# Reading a minibinder's interface with a fungal SMP domain protein

The target is an SMP domain-containing protein from Sordariomycetes fungi, possibly a single domain of it.

Target sequence: MEGDIPQKDELQARAMEGRPITQSEASTIATNESDMTGHGPIKGGTAATAQSIHDRQQNFLEKAGDIARKPIDEITKKDAAEVQSAESRLAGGPVGRGSFSSDVQSVADQNARASRE

The site is mostly helical, taking in target residues from His54 to Ile75 and from Phe100 to Asn111, along with a loop around Pro20. The binder has 64 residues and meets this surface with two helices.

Starting binder: DLFTLMGKLAEMRRIRDRLRKVKRPSSKEQAFLRILNVAIAYIEERVAAFGKEWRKKYLGINDN

A model of the two together, with the target as the first chain:
Amino acid sequence: MEGDIPQKDELQARAMEGRPITQSEASTIATNESDMTGHGPIKGGTAATAQSIHDRQQNFLEKAGDIARKPIDEITKKDAAEVQSAESRLAGGPVGRGSFSSDVQSVADQNARASRE
Amino acid sequence: DLFTLMGKLAEMRRIRDRLRKVKRPSSKEQAFLRILNVAIAYIEERVAAFGKEWRKKYLGINDN
């Protein structure tokens, strides 16, 4: 029984490792949860958590991929702010030194300085 | 879809390979290389997840 529905902590740990929670997996968790309770999905339950993580992973992936495909000199402070928001939402809190968004901010800041010179 | 992801992945890999040839990368180039590595890793994991689901759905193969 317990092995059929993953724990929220397991889902969060998987997300932090960069491993995707697919839409198909989120839907399966919702079905299993509804079957166990005899009701629809539980507000704030494991299925809702899985769907939320999937959505946040997808949003981050799209923003990160767009930035990675830009010419290096065209990366802006706006790009950094947008991906920082996406990364914070996925992480569940502020992100710091060594994060993806901090690297984007570094490139953007260097681009801004170069355009003044 | 899977074709779009594979196209993005190929493009990012080309950019990363060109950047890796820089002998003394600047601080900006080092940061961009880290950006590429992370974005590539995320897309690679998504492509792998699509491939696993595809094999399960159409071939009945469970990779786990």

All structures and binding effects described here are computed predictions; none was measured. Substitutions are always in the binder, and the residues they touch belong to the target.

1. Q: Binder Lys28 forms a salt bridge with target Asp73 and hydrogen bonds with Gln110 and Asn111, while Ile43 touches Leu61 and Glu45 touches Pro20. What does Lys28→Ile + Ile43→Leu + Glu45→Tyr do? A: Predicted affinity falls sharply from the start. Ile28 keeps the nonpolar contacts but makes none of the polar bonds, a likely cost. Leu43 only grazes Leu61, and Tyr45 stays on Pro20.

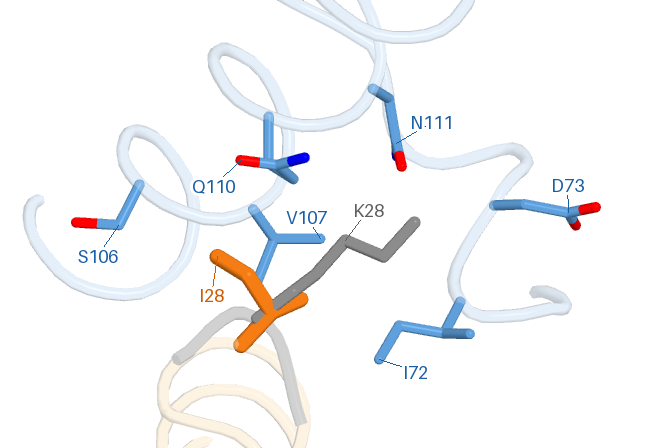
Lys28→Ile near target Asp73, Gln110 and Asn111, with the old side chain gray, the new one orange and target residues blue. Throughout, dashed lines are the polar contacts of just the one model drawn; only those that persist from model to model count as bonds in the text.

2. Q: Binder Glu11 rests on target Arg69, and both Ile43 and Arg46 on Leu61. How does Glu11→Thr + Ile43→Val + Arg46→Pro fare? A: Predicted affinity falls. Thr11 still reaches Arg69, but Val43 and Pro46 make no lasting contact with the target. Proline may also distort the binder's second helix.

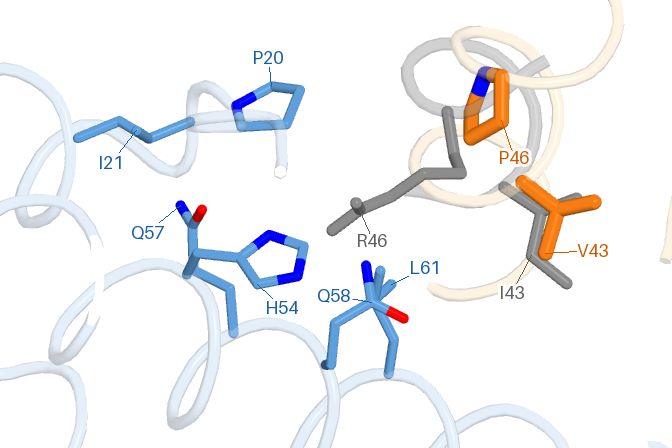
Arg46→Pro and Ile43→Val, with target Pro20, Gln57 and Leu61.

3. Q: Binder Tyr42 lies against target Gly18 and Phe60, and Arg46 against Leu61 alone. What follows from Tyr42→Leu + Arg46→Trp? A: Predicted affinity rises, making this the best design so far, and both substitutions carry forward. Leu42 touches only Phe60, but Trp46 spans Pro20, Thr22, His54, Gln57, Gln58 and Leu61. Its broad ring plausibly fills the space between loop and helix, though the two changes are not tested apart.

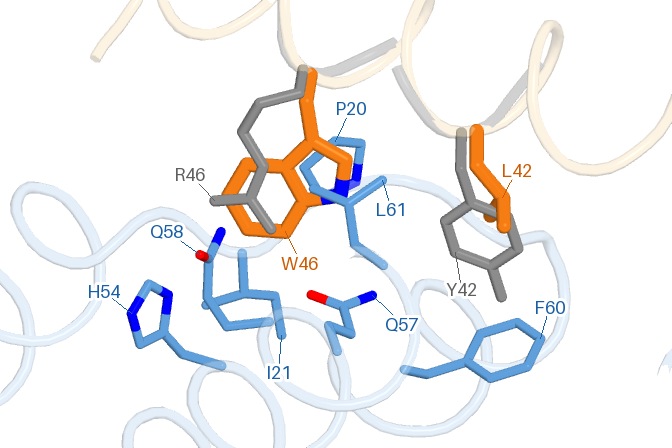
Arg46→Trp and Tyr42→Leu, with target Pro20, His54, Phe60 and Leu61.

4. Q: Binder Phe32 sits on target Ala68, Ile72 and Ile75, Arg34 pairs with Asp103, and Ala49 touches Pro20. What about Phe32→Met + Arg34→Phe + Ala49→Leu? A: There is a large fall in predicted affinity. Met32 keeps the same partners and Leu49 adds Thr22, but Phe34 cannot form the salt bridge, and binder Trp46 loses Gln58. Leaving Asp103 beside an uncharged ring is a likely penalty.

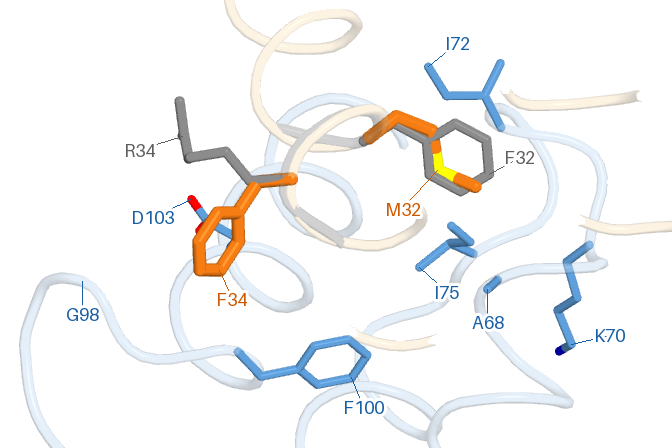
Phe32→Met and Arg34→Phe, with target Ala68, Ile72, Ile75 and Asp103.

5. Q: Binder Phe32 covers that same nonpolar patch, Leu42 meets Phe60, and Glu45 meets Pro20. Where does Phe32→Met + Leu42→Tyr + Glu45→Leu lead? A: Predicted affinity is about unchanged, and the mutant is set aside. Met32 and Leu45 preserve the old contacts, while Tyr42 adds Gly18 and Leu61. Methionine appears to be a fair substitute for the ring at 32.

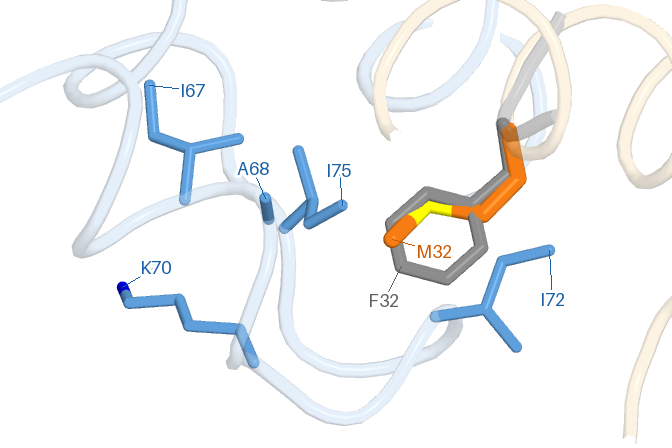
Phe32→Met beside target Ala68, Ile72 and Ile75.

6. Q: Binder Lys8 lies near the like charge of target Arg69, Lys28 bonds to Asp73 and Asn111, and Trp46 links loop and helix. What comes of Lys8→Tyr + Lys28→Leu + Trp46→Tyr? A: Predicted affinity falls steeply. Tyr8 gains a hydrogen bond to Asp66, but Leu28 loses the bonds to Asp73 and Asn111, and Tyr46 reaches only Pro20 and Leu61. Either loss could outweigh the gain.

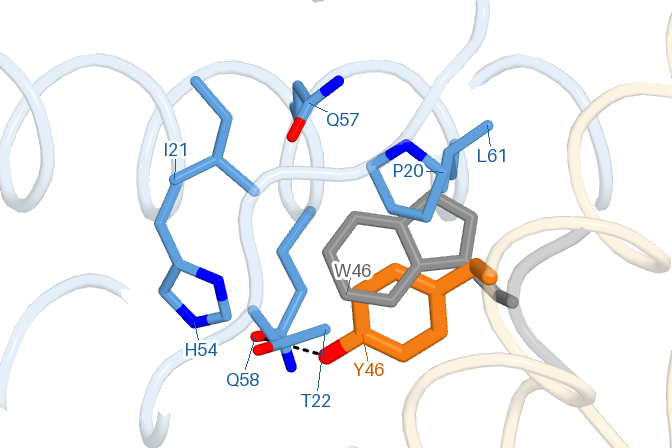
Trp46→Tyr among target Pro20, Thr22, His54 and Leu61.

7. Q: Binder Leu5 grazes target Leu61, Phe32 covers the Ile72 patch, and Glu53 hydrogen-bonds to Thr22. What is the effect of Leu5→Met + Phe32→Asn + Glu53→His? A: Predicted affinity falls far below that of the best design so far. The binder cannot be placed reliably, so contacts offer no explanation. A short, polar asparagine may be a poor match for the patch.

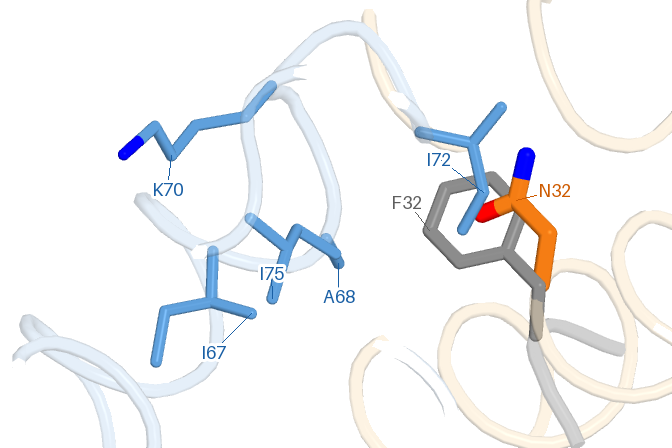
Phe32→Asn with target Ala68, Ile72 and Ile75.

8. Q: With binder Leu36 against target Ala68 and Leu42 against Phe60, how does Leu36→Lys + Leu42→Phe turn out? A: It brings a sharp fall in predicted affinity. Lys36 hydrogen-bonds to the Ala68 backbone and Phe42 adds Gly18, Gln57 and Leu61, yet binder Phe32 loses Ala68 and Trp46 loses Gln58. Putting a charge where leucine was packed may cost more than the new bond repays.

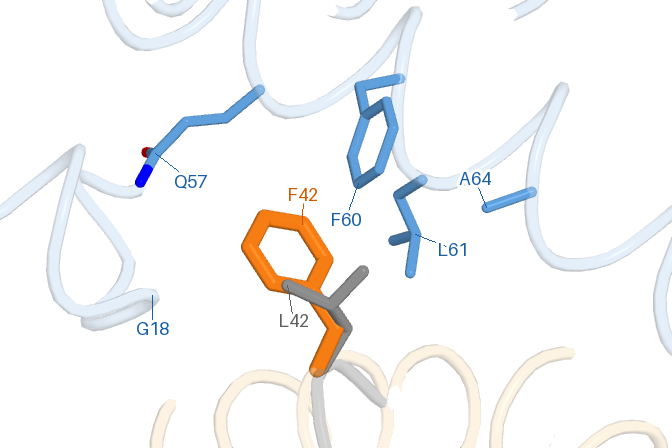
Leu42→Phe with target Gly18, Gln57, Phe60 and Leu61.

9. Q: Binder Arg34 has its salt bridge to target Asp103, and Glu53 its hydrogen bond to Thr22. What happens with Arg34→Trp + Glu53→Ile? A: Predicted affinity falls heavily, and the modelled complex is too uncertain to read. Neither new side chain offers the charge of the old one, so lost polar pairing is a reasonable guess.

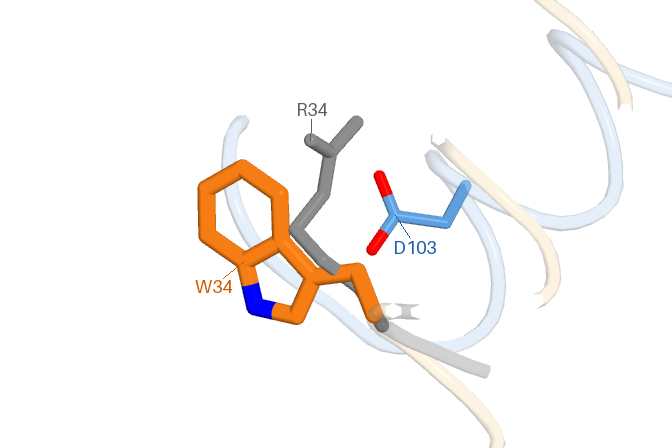
Arg34→Trp, laid onto the earlier design's pose, beside target Asp103.

10. Q: Binder Val38 touches target Phe100, Leu42 touches Phe60, and Trp46 stretches from Pro20 to Leu61. What does Val38→Ile + Leu42→Phe + Trp46→Leu give? A: Predicted affinity falls. Ile38 holds Phe100 and Phe42 adds Gly18 and Leu61, but Leu46 retains only Pro20. Leucine seems too small to reach across to the target helix.

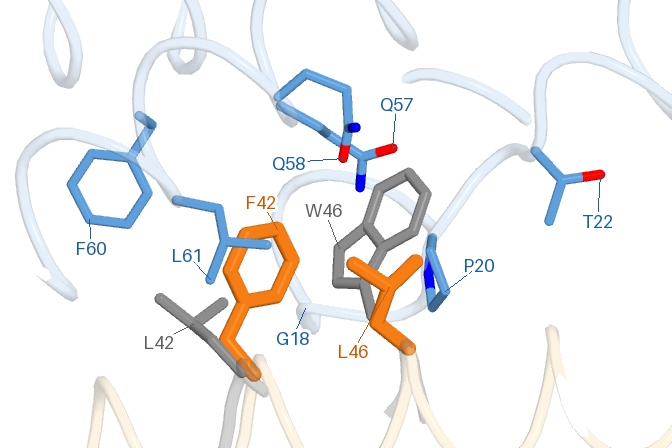
Trp46→Leu and Leu42→Phe, with target Pro20, Gln57, Phe60 and Leu61.

11. Q: Binder Glu29 skims target Ile72, Ala49 meets Pro20, and Glu53 bonds to Thr22. How about Glu29→Asp + Ala49→Glu + Glu53→Ile? A: The result is a fall in predicted affinity. Asp29 and Glu49 keep the same neighbours, while Ile53 touches Thr22 without a hydrogen bond. That missing bond may matter, as may the new charge beside Pro20.

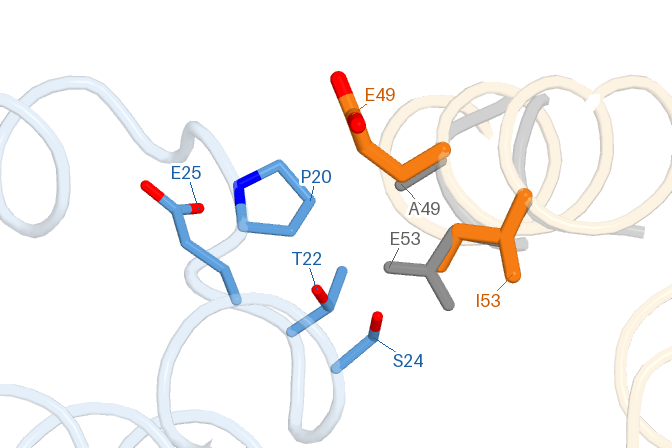
Glu53→Ile and Ala49→Glu, with target Pro20, Thr22, Ser24 and Glu25.

12. Q: In the best design so far, Glu11 forms a salt bridge with target Arg69, Phe32 covers the Ile72 patch, and Leu42 meets Phe60. What of Glu11→Thr + Phe32→Met + Leu42→Tyr? A: Predicted affinity holds roughly level. Thr11 touches Arg69 without the bridge, Met32 keeps the patch, and Tyr42 adds Leu61. The bridge may be worth little, or its loss may be offset.

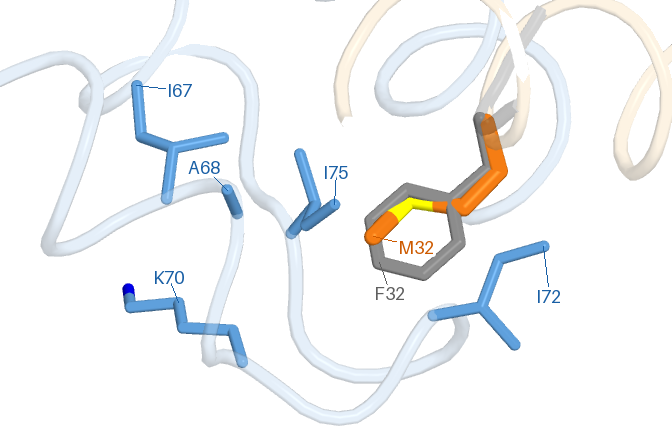
Phe32→Met near target Ile67, Ala68, Ile72 and Ile75.

13. Q: Binder Phe32 contacts target Ala68, Ile72 and Ile75, Leu42 contacts Phe60, and Ile43 contacts Leu61. What does Phe32→Lys + Leu42→Tyr + Ile43→Ser do? A: Predicted affinity rises, and all three substitutions enter the best design so far. Lys32 lies along Ile72 and hydrogen-bonds to the backbone of Ile67, Ala68 and Lys70, apparently capping the end of a helix. Tyr42 touches Gly18, Phe60 and Leu61, while Ser43 hardly reaches Leu61. Elsewhere, binder Leu5 settles on Leu61 and Ala39 on Ala64, though Lys28 loses its backbone hydrogen bond with Gln110. A smaller residue at 43 may allow a closer fit, but this mutant alone cannot assign the credit.

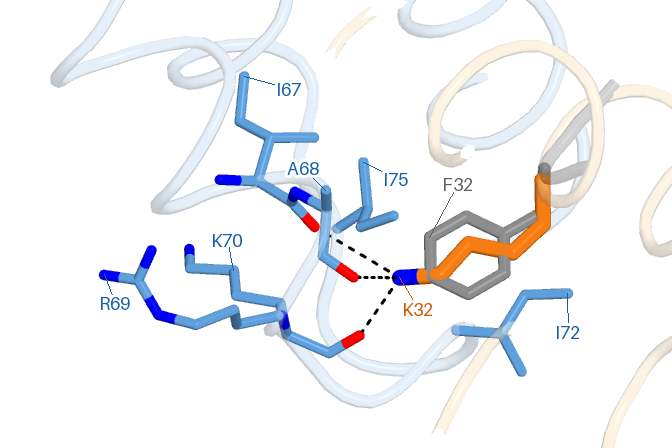
Phe32→Lys with target Ile67, Ala68, Lys70 and Ile72.

14. Q: Binder Lys32 now bonds to the target backbone, and Glu45 rests on Pro20. How does Lys32→Met + Glu45→Leu compare? A: Predicted affinity barely moves. Met32 trades the hydrogen bonds for nonpolar contact across Ala68, Ile72 and Ile75, and Leu45 stays on Pro20. This sequence differs from mutant 5 only by Ser43, yet it matches a better design, which suggests that the serine helps.

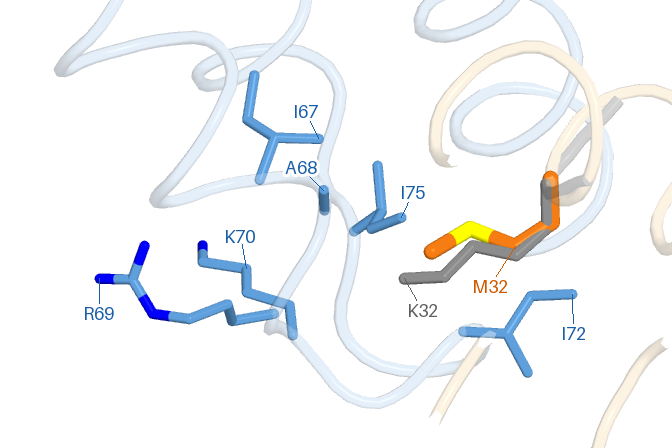
Lys32→Met with target Ile67, Ala68, Lys70 and Ile72.

15. Q: Binder Glu11 pairs with target Arg69, and Lys32 with the nearby backbone. What results from Glu11→Thr + Lys32→Met? A: Predicted affinity stays about the same. Both new side chains remain in contact without those polar bonds, so packing seems sufficient here. Only Ser43 separates this sequence from mutant 12, again pointing to a benefit from serine.

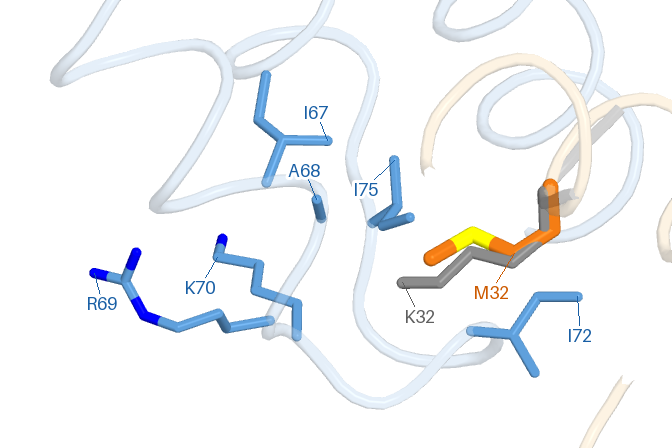
Lys32→Met beside target Ala68, Arg69, Ile72 and Ile75.

16. Q: With binder Lys32 at the end of the target helix and Glu45 on Pro20, where does Lys32→Tyr + Glu45→Lys land? A: There is no clear change in predicted affinity. Tyr32 covers the nonpolar patch and bonds to the backbone of Ala68 and Lys70. Lys45 bonds to the Glu17 backbone, and binder Lys28 regains its bond with Gln110. The added bonds may simply replace ones made with water.

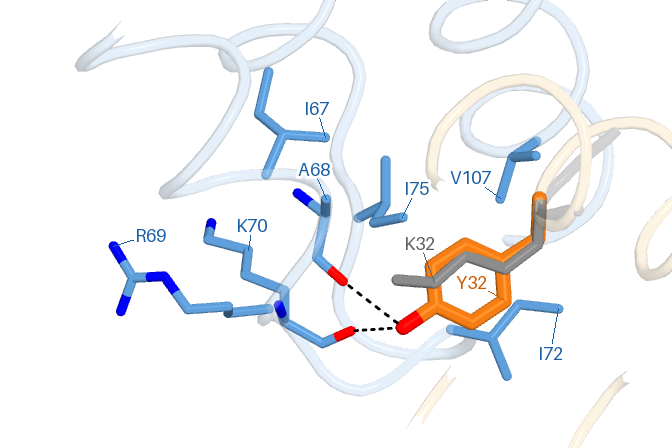
Lys32→Tyr with target Ala68, Lys70, Ile72 and Ile75.

17. Q: Binder Lys8 sits by the positive target Arg69, Tyr42 touches Gly18, Phe60 and Leu61, and Val47 has no regular partner. What does Lys8→Glu + Tyr42→Phe + Val47→Ile bring? A: Predicted affinity falls. Glu8 gains a salt bridge to Arg69, but binder Phe42 and Leu5 both lose Leu61, and Trp46 loses Thr22. Looser packing probably outweighs the better charge match.

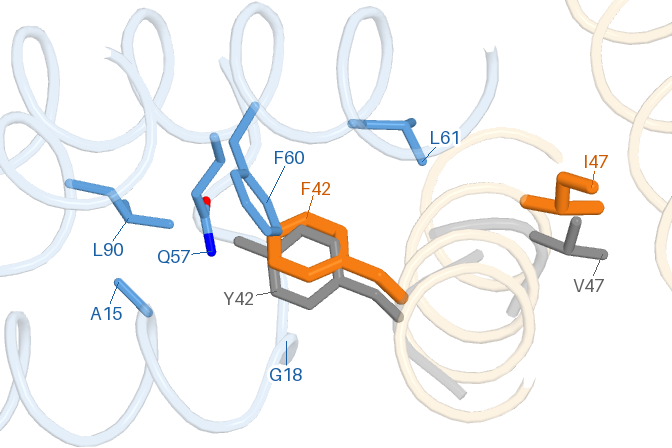
Tyr42→Phe and Val47→Ile, with target Gly18, Gln57, Phe60 and Leu61.

18. Q: Binder Glu11 bridges to target Arg69, and Lys32 bonds to the backbone around Ala68. How does Glu11→Met + Lys32→Met perform? A: Predicted affinity is essentially steady. Met11 leans on Arg69 and Met32 on the Ile72 patch, while binder Ala39 loses Ala64. Neither substituted position appears to need its charge.

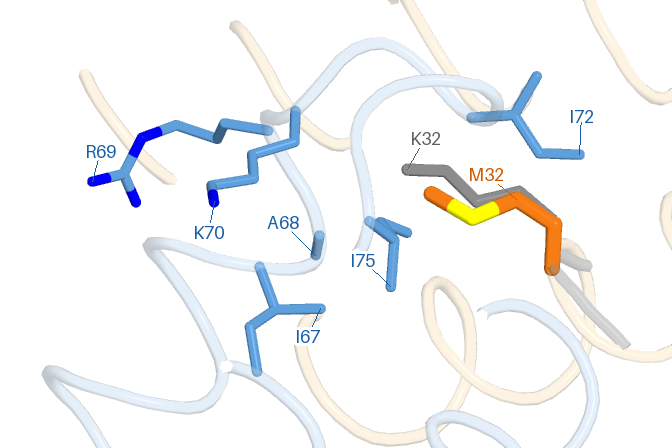
Lys32→Met near target Ala68, Lys70, Ile72 and Ile75.

19. Q: Binder Glu29 brushes target Ile72, Lys32 bonds to the backbone, and Tyr42 meets Gly18, Phe60 and Leu61. What follows from Glu29→Leu + Lys32→Glu + Tyr42→Ile? A: Predicted affinity falls a long way, with no dependable placement of the binder to show why. Glutamate could be repelled by backbone carbonyls at the helix end, and losing the ring at 42 may contribute.

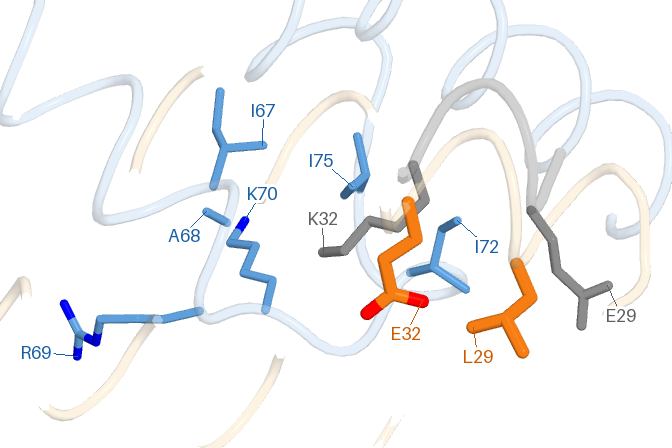
Lys32→Glu and Glu29→Leu, with target Ile67, Ala68, Lys70 and Ile72.

The best design overall is mutant 13, whose predicted affinity is far above that of the start and whose interface is modelled with confidence. Its net change is Phe32→Lys + Ile43→Ser + Arg46→Trp, since position 42 returns to tyrosine.

Final binder: DLFTLMGKLAEMRRIRDRLRKVKRPSSKEQAKLRILNVAIAYSEEWVAAFGKEWRKKYLGINDN

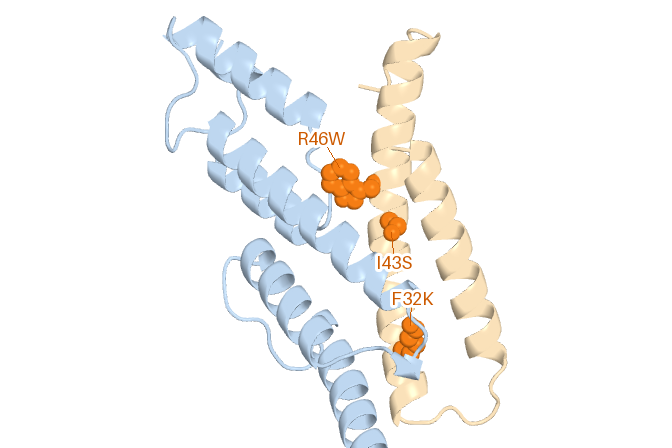
The whole final complex, with the target pale blue, the binder pale orange and side chains that differ from the start as orange spheres.

The predictions favor a binder whose second helix combines broad packing with specific polar pairs, although every mutant changes several positions, so individual roles are inferred. Binder Trp46 spans the target's Pro20 loop and the helix bearing Leu61 more fully than arginine, tyrosine, leucine or proline does. Lys28 pairs with target Asp73, Arg34 with Asp103, and Glu53 with Thr22, and every mutant replacing one of them loses predicted affinity. Between these anchors, nonpolar binder residues Ile35, Leu36 and Val38 cover the surface around target Ala68 and Phe100. Tyrosine at 42 with a small serine at 43 is the favored pairing near target Phe60 and Leu61.

There is more freedom at binder position 32, where lysine, methionine, phenylalanine and tyrosine are all long enough to lie on target Ile72. Binder positions 11 and 45 also tolerate some change. The predictions argue against asparagine or glutamate at 32, lysine at 36, a smaller side chain at 46, and nonpolar replacements at 28, 34 or 53.